Target, an Arm DNA-binding domain-containing protein from the Solemya velum gill symbiont: MGSYPDGEGLYLQITKTGAKSWFYRYEVGGKGRKKGLGAYPTITLEKARTAAHECRLLRQQGLDPIDYAKQLEEKR

Starting antibody Fv: VH: QVQLQQSGAELVKPGASVKISCKASGVTSDFGIINWVKQRPGKGLEWIGQIVLVKDRINYNGKFKGKATLTADKSSSTAYMQLSSLSSEDSAVYFCARLELPLLSPLKDYWGQGTSVTVSS VL: DIQMTQTTSSLSASLGDRVTISCRASQDISGGLNWYQQKPDGTVKLLIYYASNLASGVPSRFSGSGSGTDYSLTISNLEQEDIATYFCQQLYSLPWTFGGGTKLEIK

Predicted starting complex, target first:
Amino acid sequence: MGSYPDGEGLYLQITKTGAKSWFYRYEVGGKGRKKGLGAYPTITLEKARTAAHECRLLRQQGLDPIDYAKQLEEKR
Amino acid sequence: QVQLQQSGAELVKPGASVKISCKASGVTSDFGIINWVKQRPGKGLEWIGQIVLVKDRINYNGKFKGKATLTADKSSSTAYMQLSSLSSEDSAVYFCARLELPLLSPLKDYWGQGTSVTVSS
Amino acid sequence: DIQMTQTTSSLSASLGDRVTISCRASQDISGGLNWYQQKPDGTVKLLIYYASNLASGVPSRFSGSGSGTDYSLTISNLEQEDIATYFCQQLYSLPWTFGGGTKLEIK
């Protein structure tokens, strides 16, 4: 159980019951935030790494991945 | 299908300005990032800058600050780049490209056909 | 700024060949690299994003690989339509930068 890094902000989270999910961790104004990227193994390591790349790219553009994802879903 | 149509070729005199348009069709959102790229023969490709449409944020390559001005009109799905104080070094083909980041879906990057700018005396 | 180097500026190959085009970054870019194809008429399209992901509508004979500073694009079973110039681009940090391009010709 715990959170296990893959590098560049990507983590695999494993719960007490053994459930596994991906998240991207980053900081905004010194505060940590986590963007969930989906459950393992539905989301593979390769897909999780690609999603983390997109999160890093969003941050480079001045966008918050959590807020961006909410806005993307609302505009659907 | 997203398609980008750029305005036509420009022949201009040194010291003038030119404004290139990039109109998107088939677009379903304001979530694009519009990039502009310069291509001179033998000099390769240079990234000029971008507009992040959802935030109206503009990021410039420092080499092009003061040379290029990026704007967008969301109501017409058209992005613009103005080049000022033109000199022979500005003669090039200029591309716009629309990057879409859908998260957990394939990335999309659509390019316009290019606009030739020729600066002559 | 991160410099992207494609040491091979032009390459000749025969139909059906496997070709590999290299791209090196001046620092670790952690897979933040795209590959583009520019046809002779000037049109540009995305082939590979984030080093190894095939873009929509791109034939599976194209593949990308690499990590750190060293990346490559492989074209298997070369076809006439693959005559083009191929560019790598890093999107790891602003300003984004391109390699100098590799022009592919058919013998």

The site is mostly helical. It runs from T50, H53 and E54 past L57 and L58 to Q60 and Q61, then through a loop bearing L63 to Y68, L72 and K75. Numbering is sequential along each chain. Binder residues are marked heavy or light, and unmarked residues belong to the target. Every structure and binding outcome here is computed, and none is measured. Each round builds on the current lead, initially the starting Fv.

Round 1 combines heavy N59E, heavy L107H and light S30G, and is predicted to underperform the current lead. Light S30 had hydrogen-bonded to E8, whereas glycine bonds to T50 through its backbone. The histidine reaches L72, and the glutamate finds no steady partner. The binder shifts and heavy L101 loses its backbone bond to Y68, so the new contacts apparently fail to repay the old.

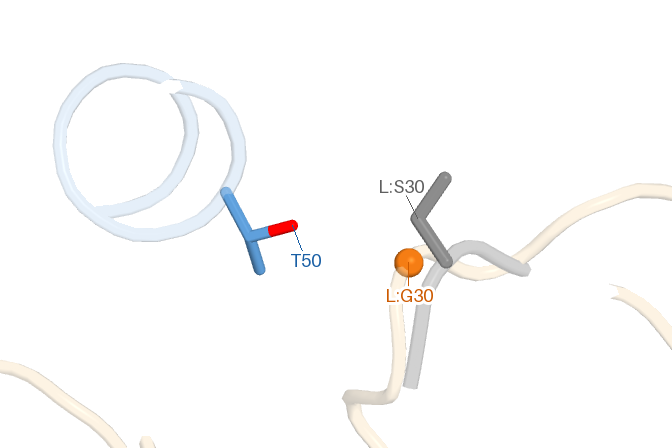
Light S30G near T50, with old side chains gray, new ones orange and target residues blue. Here and below, any dashes link polar atoms that lie close in one sampled model; some don't hold up in repeat predictions, and the text doesn't count them.

With heavy F31W and light G32I, round 2 is predicted to bind worse. Heavy F31, in CDR-H1, lay against Y68, Q71, L72 and K75, but tryptophan holds none of them. The isoleucine gains T50 and H53, while the binder moves and gives up contacts with L63 and E8. Either enlargement may be too much for the original fit.

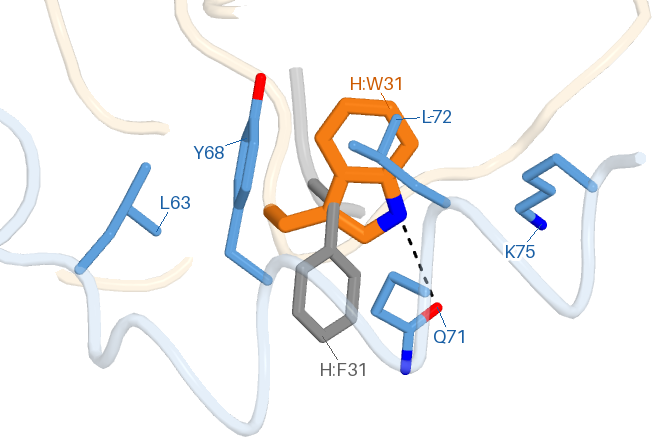
Heavy F31W with L63, Y68, Q71, L72 and K75.

Under heavy V54I and light S93G in round 3, predicted affinity does not move. The longer isoleucine keeps valine's contact with L63 and adds Q71, while light position 93 only grazes Q60 either way. The starting Fv remains the lead.

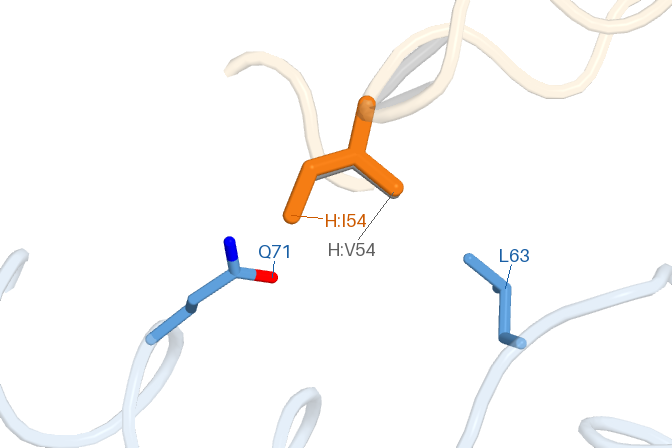
Heavy V54I beside L63 and Q71.

Round 4, heavy F31L with heavy P102E, is expected to make binding neither stronger nor weaker. Leucine retains Y68, Q71 and L72, suggesting that this patch needs no aromatic partner. Replacing proline in CDR-H3 frees a backbone NH, and a backbone hydrogen bond to E54 appears, without net benefit.

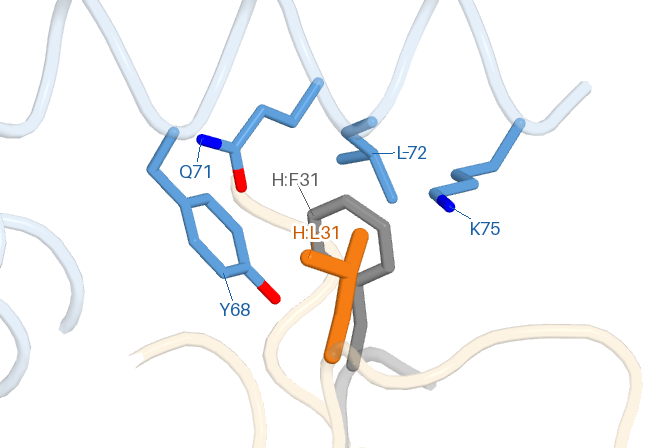
Heavy F31L with Y68, Q71, L72 and K75.

Round 5 brings heavy F31M, heavy P102L and light G31Y, and is predicted to outperform the current lead. Flexible methionine covers Y68, Q71 and L72, the leucine's backbone bonds to E54, and heavy L104 gains I43. The tyrosine has no steady contact. Round 4 made similar contacts without improving, so they do not fully explain the gain. All three substitutions are carried forward.

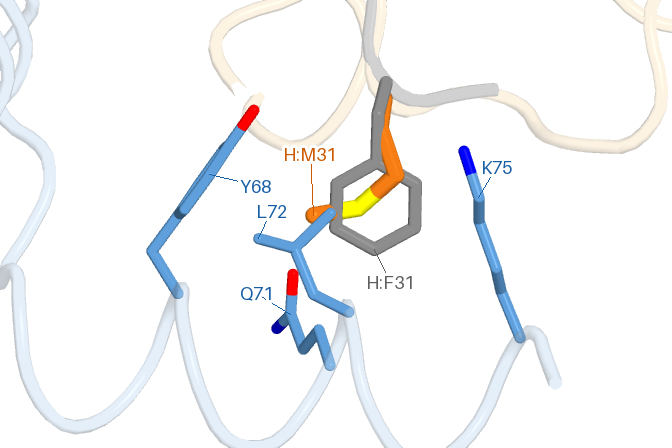
Heavy F31M with Y68, Q71, L72 and K75.

Relative to this lead, round 6, with heavy T28I, light S30R and light G32L, is expected to bind far worse. Arginine loses serine's hydrogen bond to E8 despite its complementary charge. The leucine presses on H53, and heavy position 28 stays off the target. The binder shifts again, suggesting that this part of CDR-L1 accommodates bulk poorly.

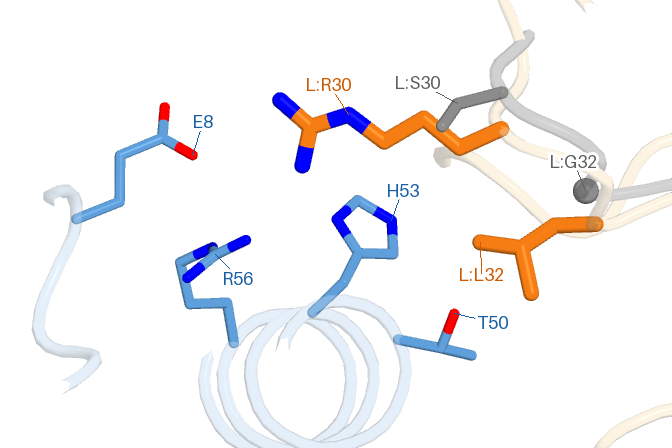
Light S30R and light G32L near E8, T50, H53 and R56.

Under heavy S105H and light Y50H in round 7, modelled affinity holds level. In CDR-L2, histidine preserves tyrosine's packing on R49, T50 and H53, and hydrogen-bonds to T50 in place of R56. One polar ring can apparently stand in for another. The heavy-chain histidine finds no lasting partner.

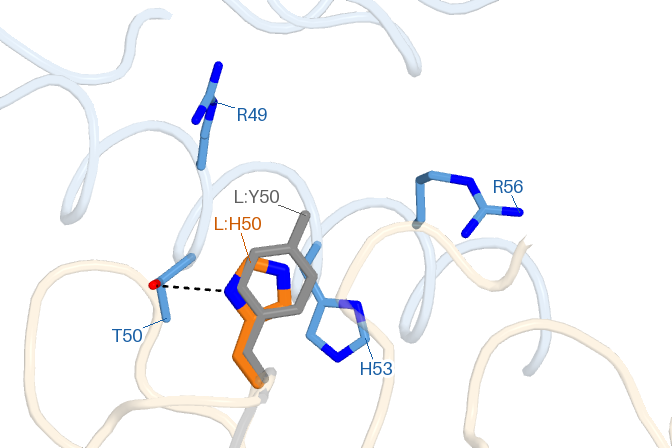
Light Y50H with R49, T50, H53 and R56.

Round 8, heavy T28I with heavy V54P, is expected to leave binding about the same. The isoleucine remains out of contact. Proline keeps L63 and adds Y68, so the CDR-H2 site seems to accept various compact nonpolar residues.

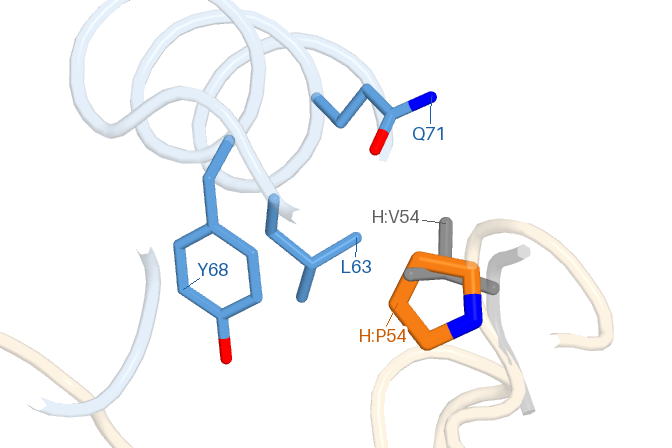
Heavy V54P with L63, Y68 and Q71.

Round 9 introduces heavy L107I, light S30Y and light Y49K, and is predicted to fall far short of the current lead. The tyrosine loses serine's bond to E8, and the lysine abandons the framework contact with T50. Isoleucine reaches L72 as the binder shifts. Every replacement of light S30 so far has accompanied a displaced binder, though none was made alone.

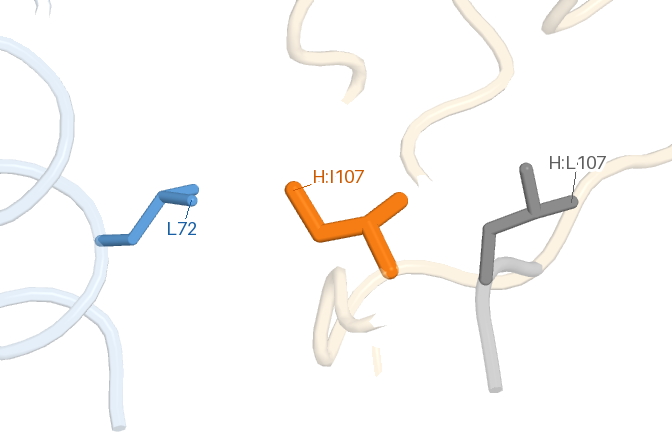
Heavy L107I beside L72.

With heavy Q50N and heavy S105E, round 10 is predicted to bind better. The shorter asparagine keeps the hydrogen bond to Q61. Where serine merely brushed E54, glutamate forms a salt bridge with R76, and heavy M31 now reaches K75. The charge pair is a plausible contributor, but the substitutions arrive together. Both enter the lead.

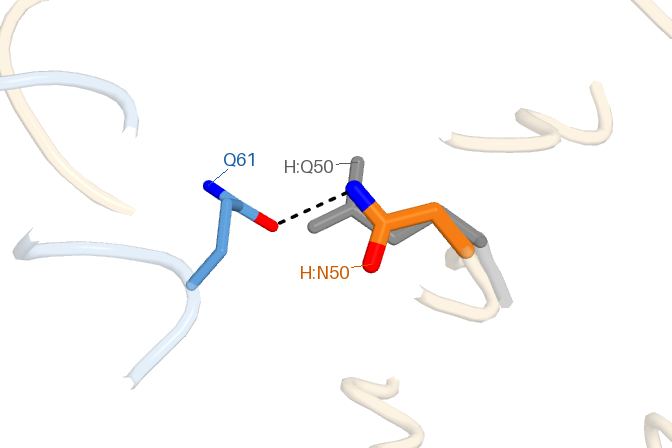
Heavy Q50N beside Q61.

Under heavy L101D, heavy L103I and light L94Y in round 11, predicted affinity drops steeply. Heavy L101 had lain across E54, L57, L58 and Y68, with a backbone bond to Y68. Aspartate keeps none of this and touches only L72. The isoleucine packs broadly and the tyrosine bonds to Q61, so the likeliest cost is a carboxylate ill suited to the nonpolar patch beside acidic E54.

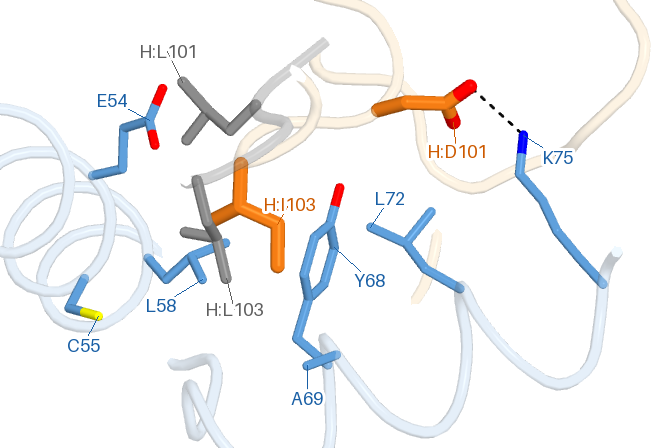
Heavy L103I and heavy L101D among E54, L58, Y68, A69 and L72.

Round 12 pairs heavy T28I with heavy E105S, and binding is expected to be essentially unchanged. The salt bridge to R76 disappears, and the isoleucine again touches nothing steadily. The bridge thus looks dispensable. That points toward heavy Q50N in round 10, although its retained bond to Q61 offers no clear explanation. The lead keeps its glutamate.

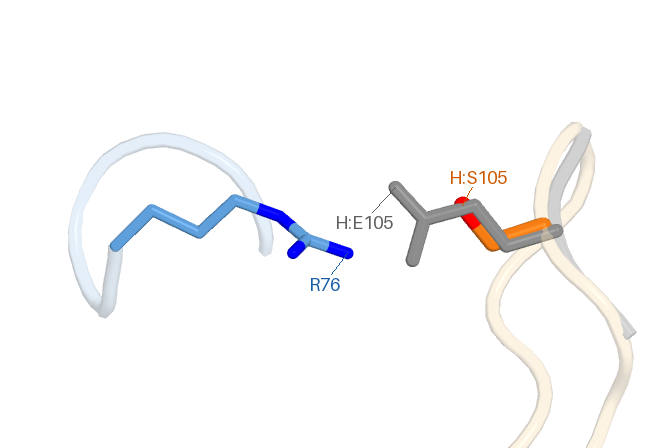
Heavy E105S near R76.

Round 13, with heavy V54I, heavy L101D and light L94Q, is predicted to underperform the current lead. Aspartate again trades leucine's broad contact for L72 alone. The isoleucine leaves L63 for K75, and the glutamine's backbone bonds to Q60. A second loss with different companions strengthens the case against aspartate here.

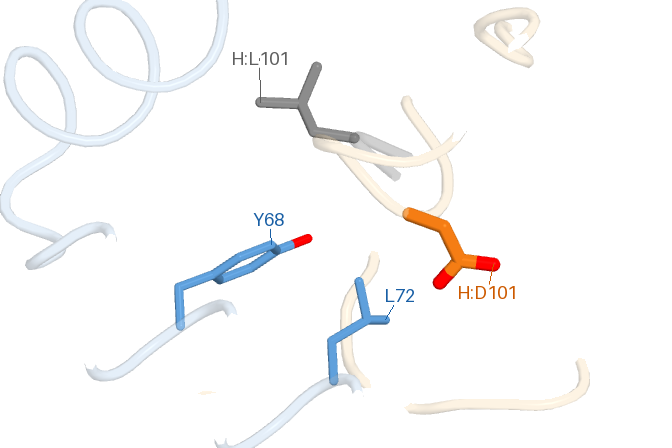
Heavy L101D near Y68 and L72.

With heavy T28Y, heavy M31F and heavy L101Y, round 14 is expected to bind less tightly. The CDR-H3 tyrosine preserves most of leucine's contacts but misses L58, and phenylalanine lacks methionine's hold on L72 and K75. The other tyrosine stays unengaged. Hydrogen bonds to Q61 are lost and heavy R98 approaches the like-charged K75, so the rings may fit less well than flexible aliphatic chains.

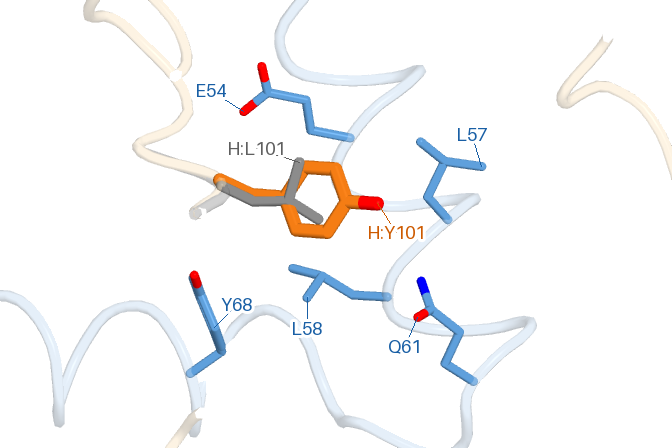
Heavy L101Y with E54, L57, L58, Q61 and Y68.

Under heavy L103G and light S52L in round 15, computed affinity moves downward. Glycine keeps the backbone bond to E54 but cannot replace leucine's packing on E54, A69 and L72, and heavy L101 loses its bond to Y68. Light position 52 hardly meets the target in either form, so the missing side chain is the likelier cause.

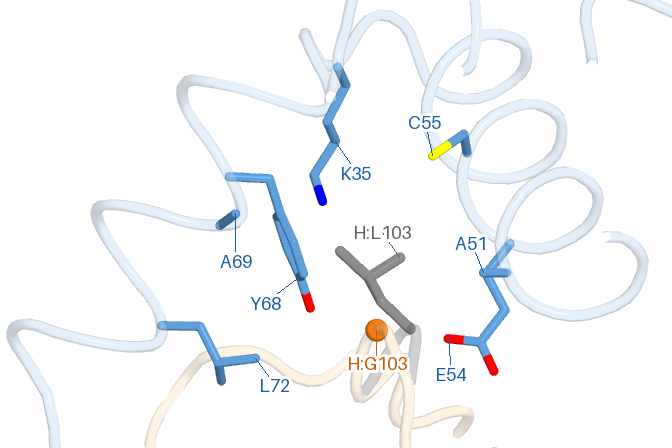
Heavy L103G near E54, Y68, A69 and L72.

Round 16, heavy R57Q with heavy N59A, is expected to neither strengthen nor weaken binding. Both CDR-H2 positions surrender hydrogen bonds to Q61, while light L94 gains a backbone bond to Q60. These polar contacts appear replaceable, perhaps because water competes for them anyway.

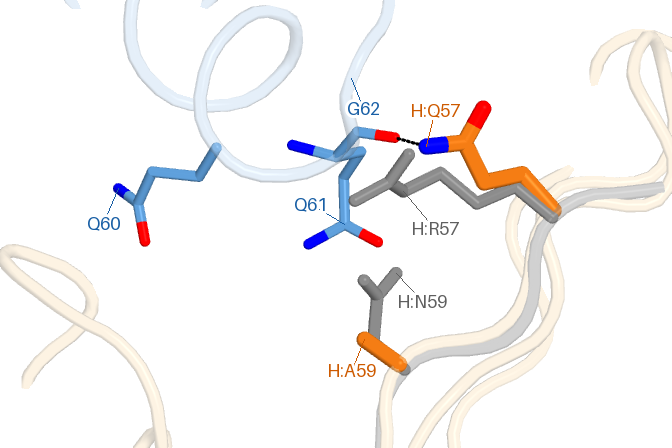
Heavy R57Q and heavy N59A beside Q60, Q61 and G62.

Round 17 combines heavy L104F, light Y50D and light S52E, and is predicted to trail the current lead by a wide margin. Aspartate bonds to H53 but loses the ring's contacts with R49, T50 and R56. Glutamate brings negative charge close to E46, and phenylalanine keeps A51 while exchanging I43 for L37. Lost packing and repulsion may both contribute.

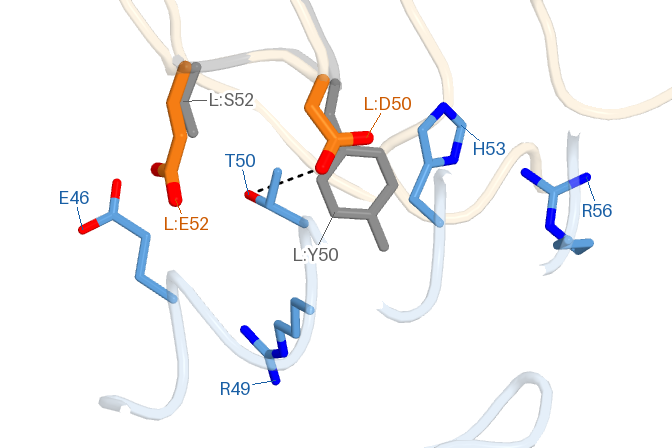
Light Y50D and light S52E near E46, R49, T50, H53 and R56.

With heavy L107H and light Y50H, round 18 is predicted to bind worse. The light-chain histidine repeats the contacts tolerated in round 7, so suspicion falls on heavy L107H. It replaces packing on E54 with a hydrogen bond, while heavy L102 loses its own backbone bond to that residue, possibly through competition.

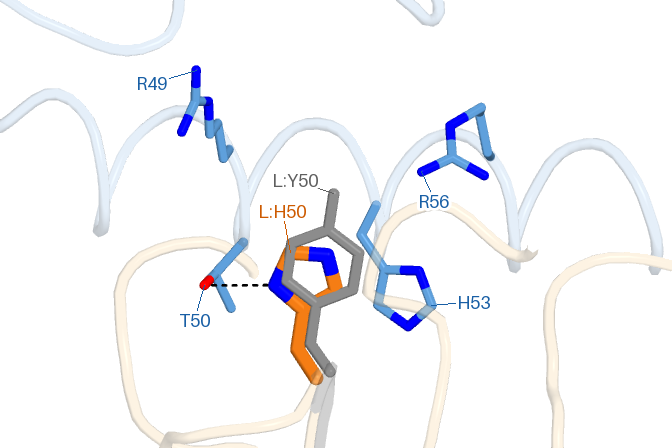
Light Y50H with R49, T50, H53 and R56.

The best design overall comes from round 10 and carries heavy F31M, heavy Q50N, heavy P102L, heavy S105E and light G31Y. Its interface is modelled with confidence, and it is predicted to bind far better than the starting Fv.

Final sequence: VH: QVQLQQSGAELVKPGASVKISCKASGVTSDMGIINWVKQRPGKGLEWIGNIVLVKDRINYNGKFKGKATLTADKSSSTAYMQLSSLSSEDSAVYFCARLELLLLEPLKDYWGQGTSVTVSS VL: DIQMTQTTSSLSASLGDRVTISCRASQDISYGLNWYQQKPDGTVKLLIYYASNLASGVPSRFSGSGSGTDYSLTISNLEQEDIATYFCQQLYSLPWTFGGGTKLEIK

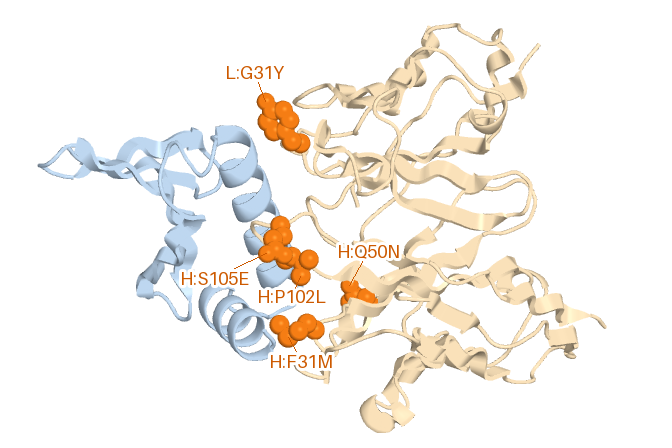
The final complex, with the target pale blue, the binder pale orange and side chains that differ from the start as orange spheres.

The predictions favor a leucine-rich CDR-H3 against this target. Heavy L101 covers L57, L58 and Y68, heavy L103 covers A69 and L72, and heavy L107 rests on E54, which also takes hydrogen bonds from the loop's backbone. Around this core, they favor methionine at heavy 31, a compact nonpolar residue at heavy 54 for L63, and asparagine at heavy 50 for Q61. In the models, the light chain does best with tyrosine or histidine at position 50 and small residues at 30 and 32, the serine facing E8. The R76 salt bridge and the bonds from heavy R57 and heavy N59 seem optional.

Though drawn from combined substitutions, the predictions argue against aspartate or tyrosine at heavy 101, glycine at heavy 103, histidine at heavy 107, tryptophan at heavy 31, bulk at light 30 and 32, and acidic residues at light 50 and 52.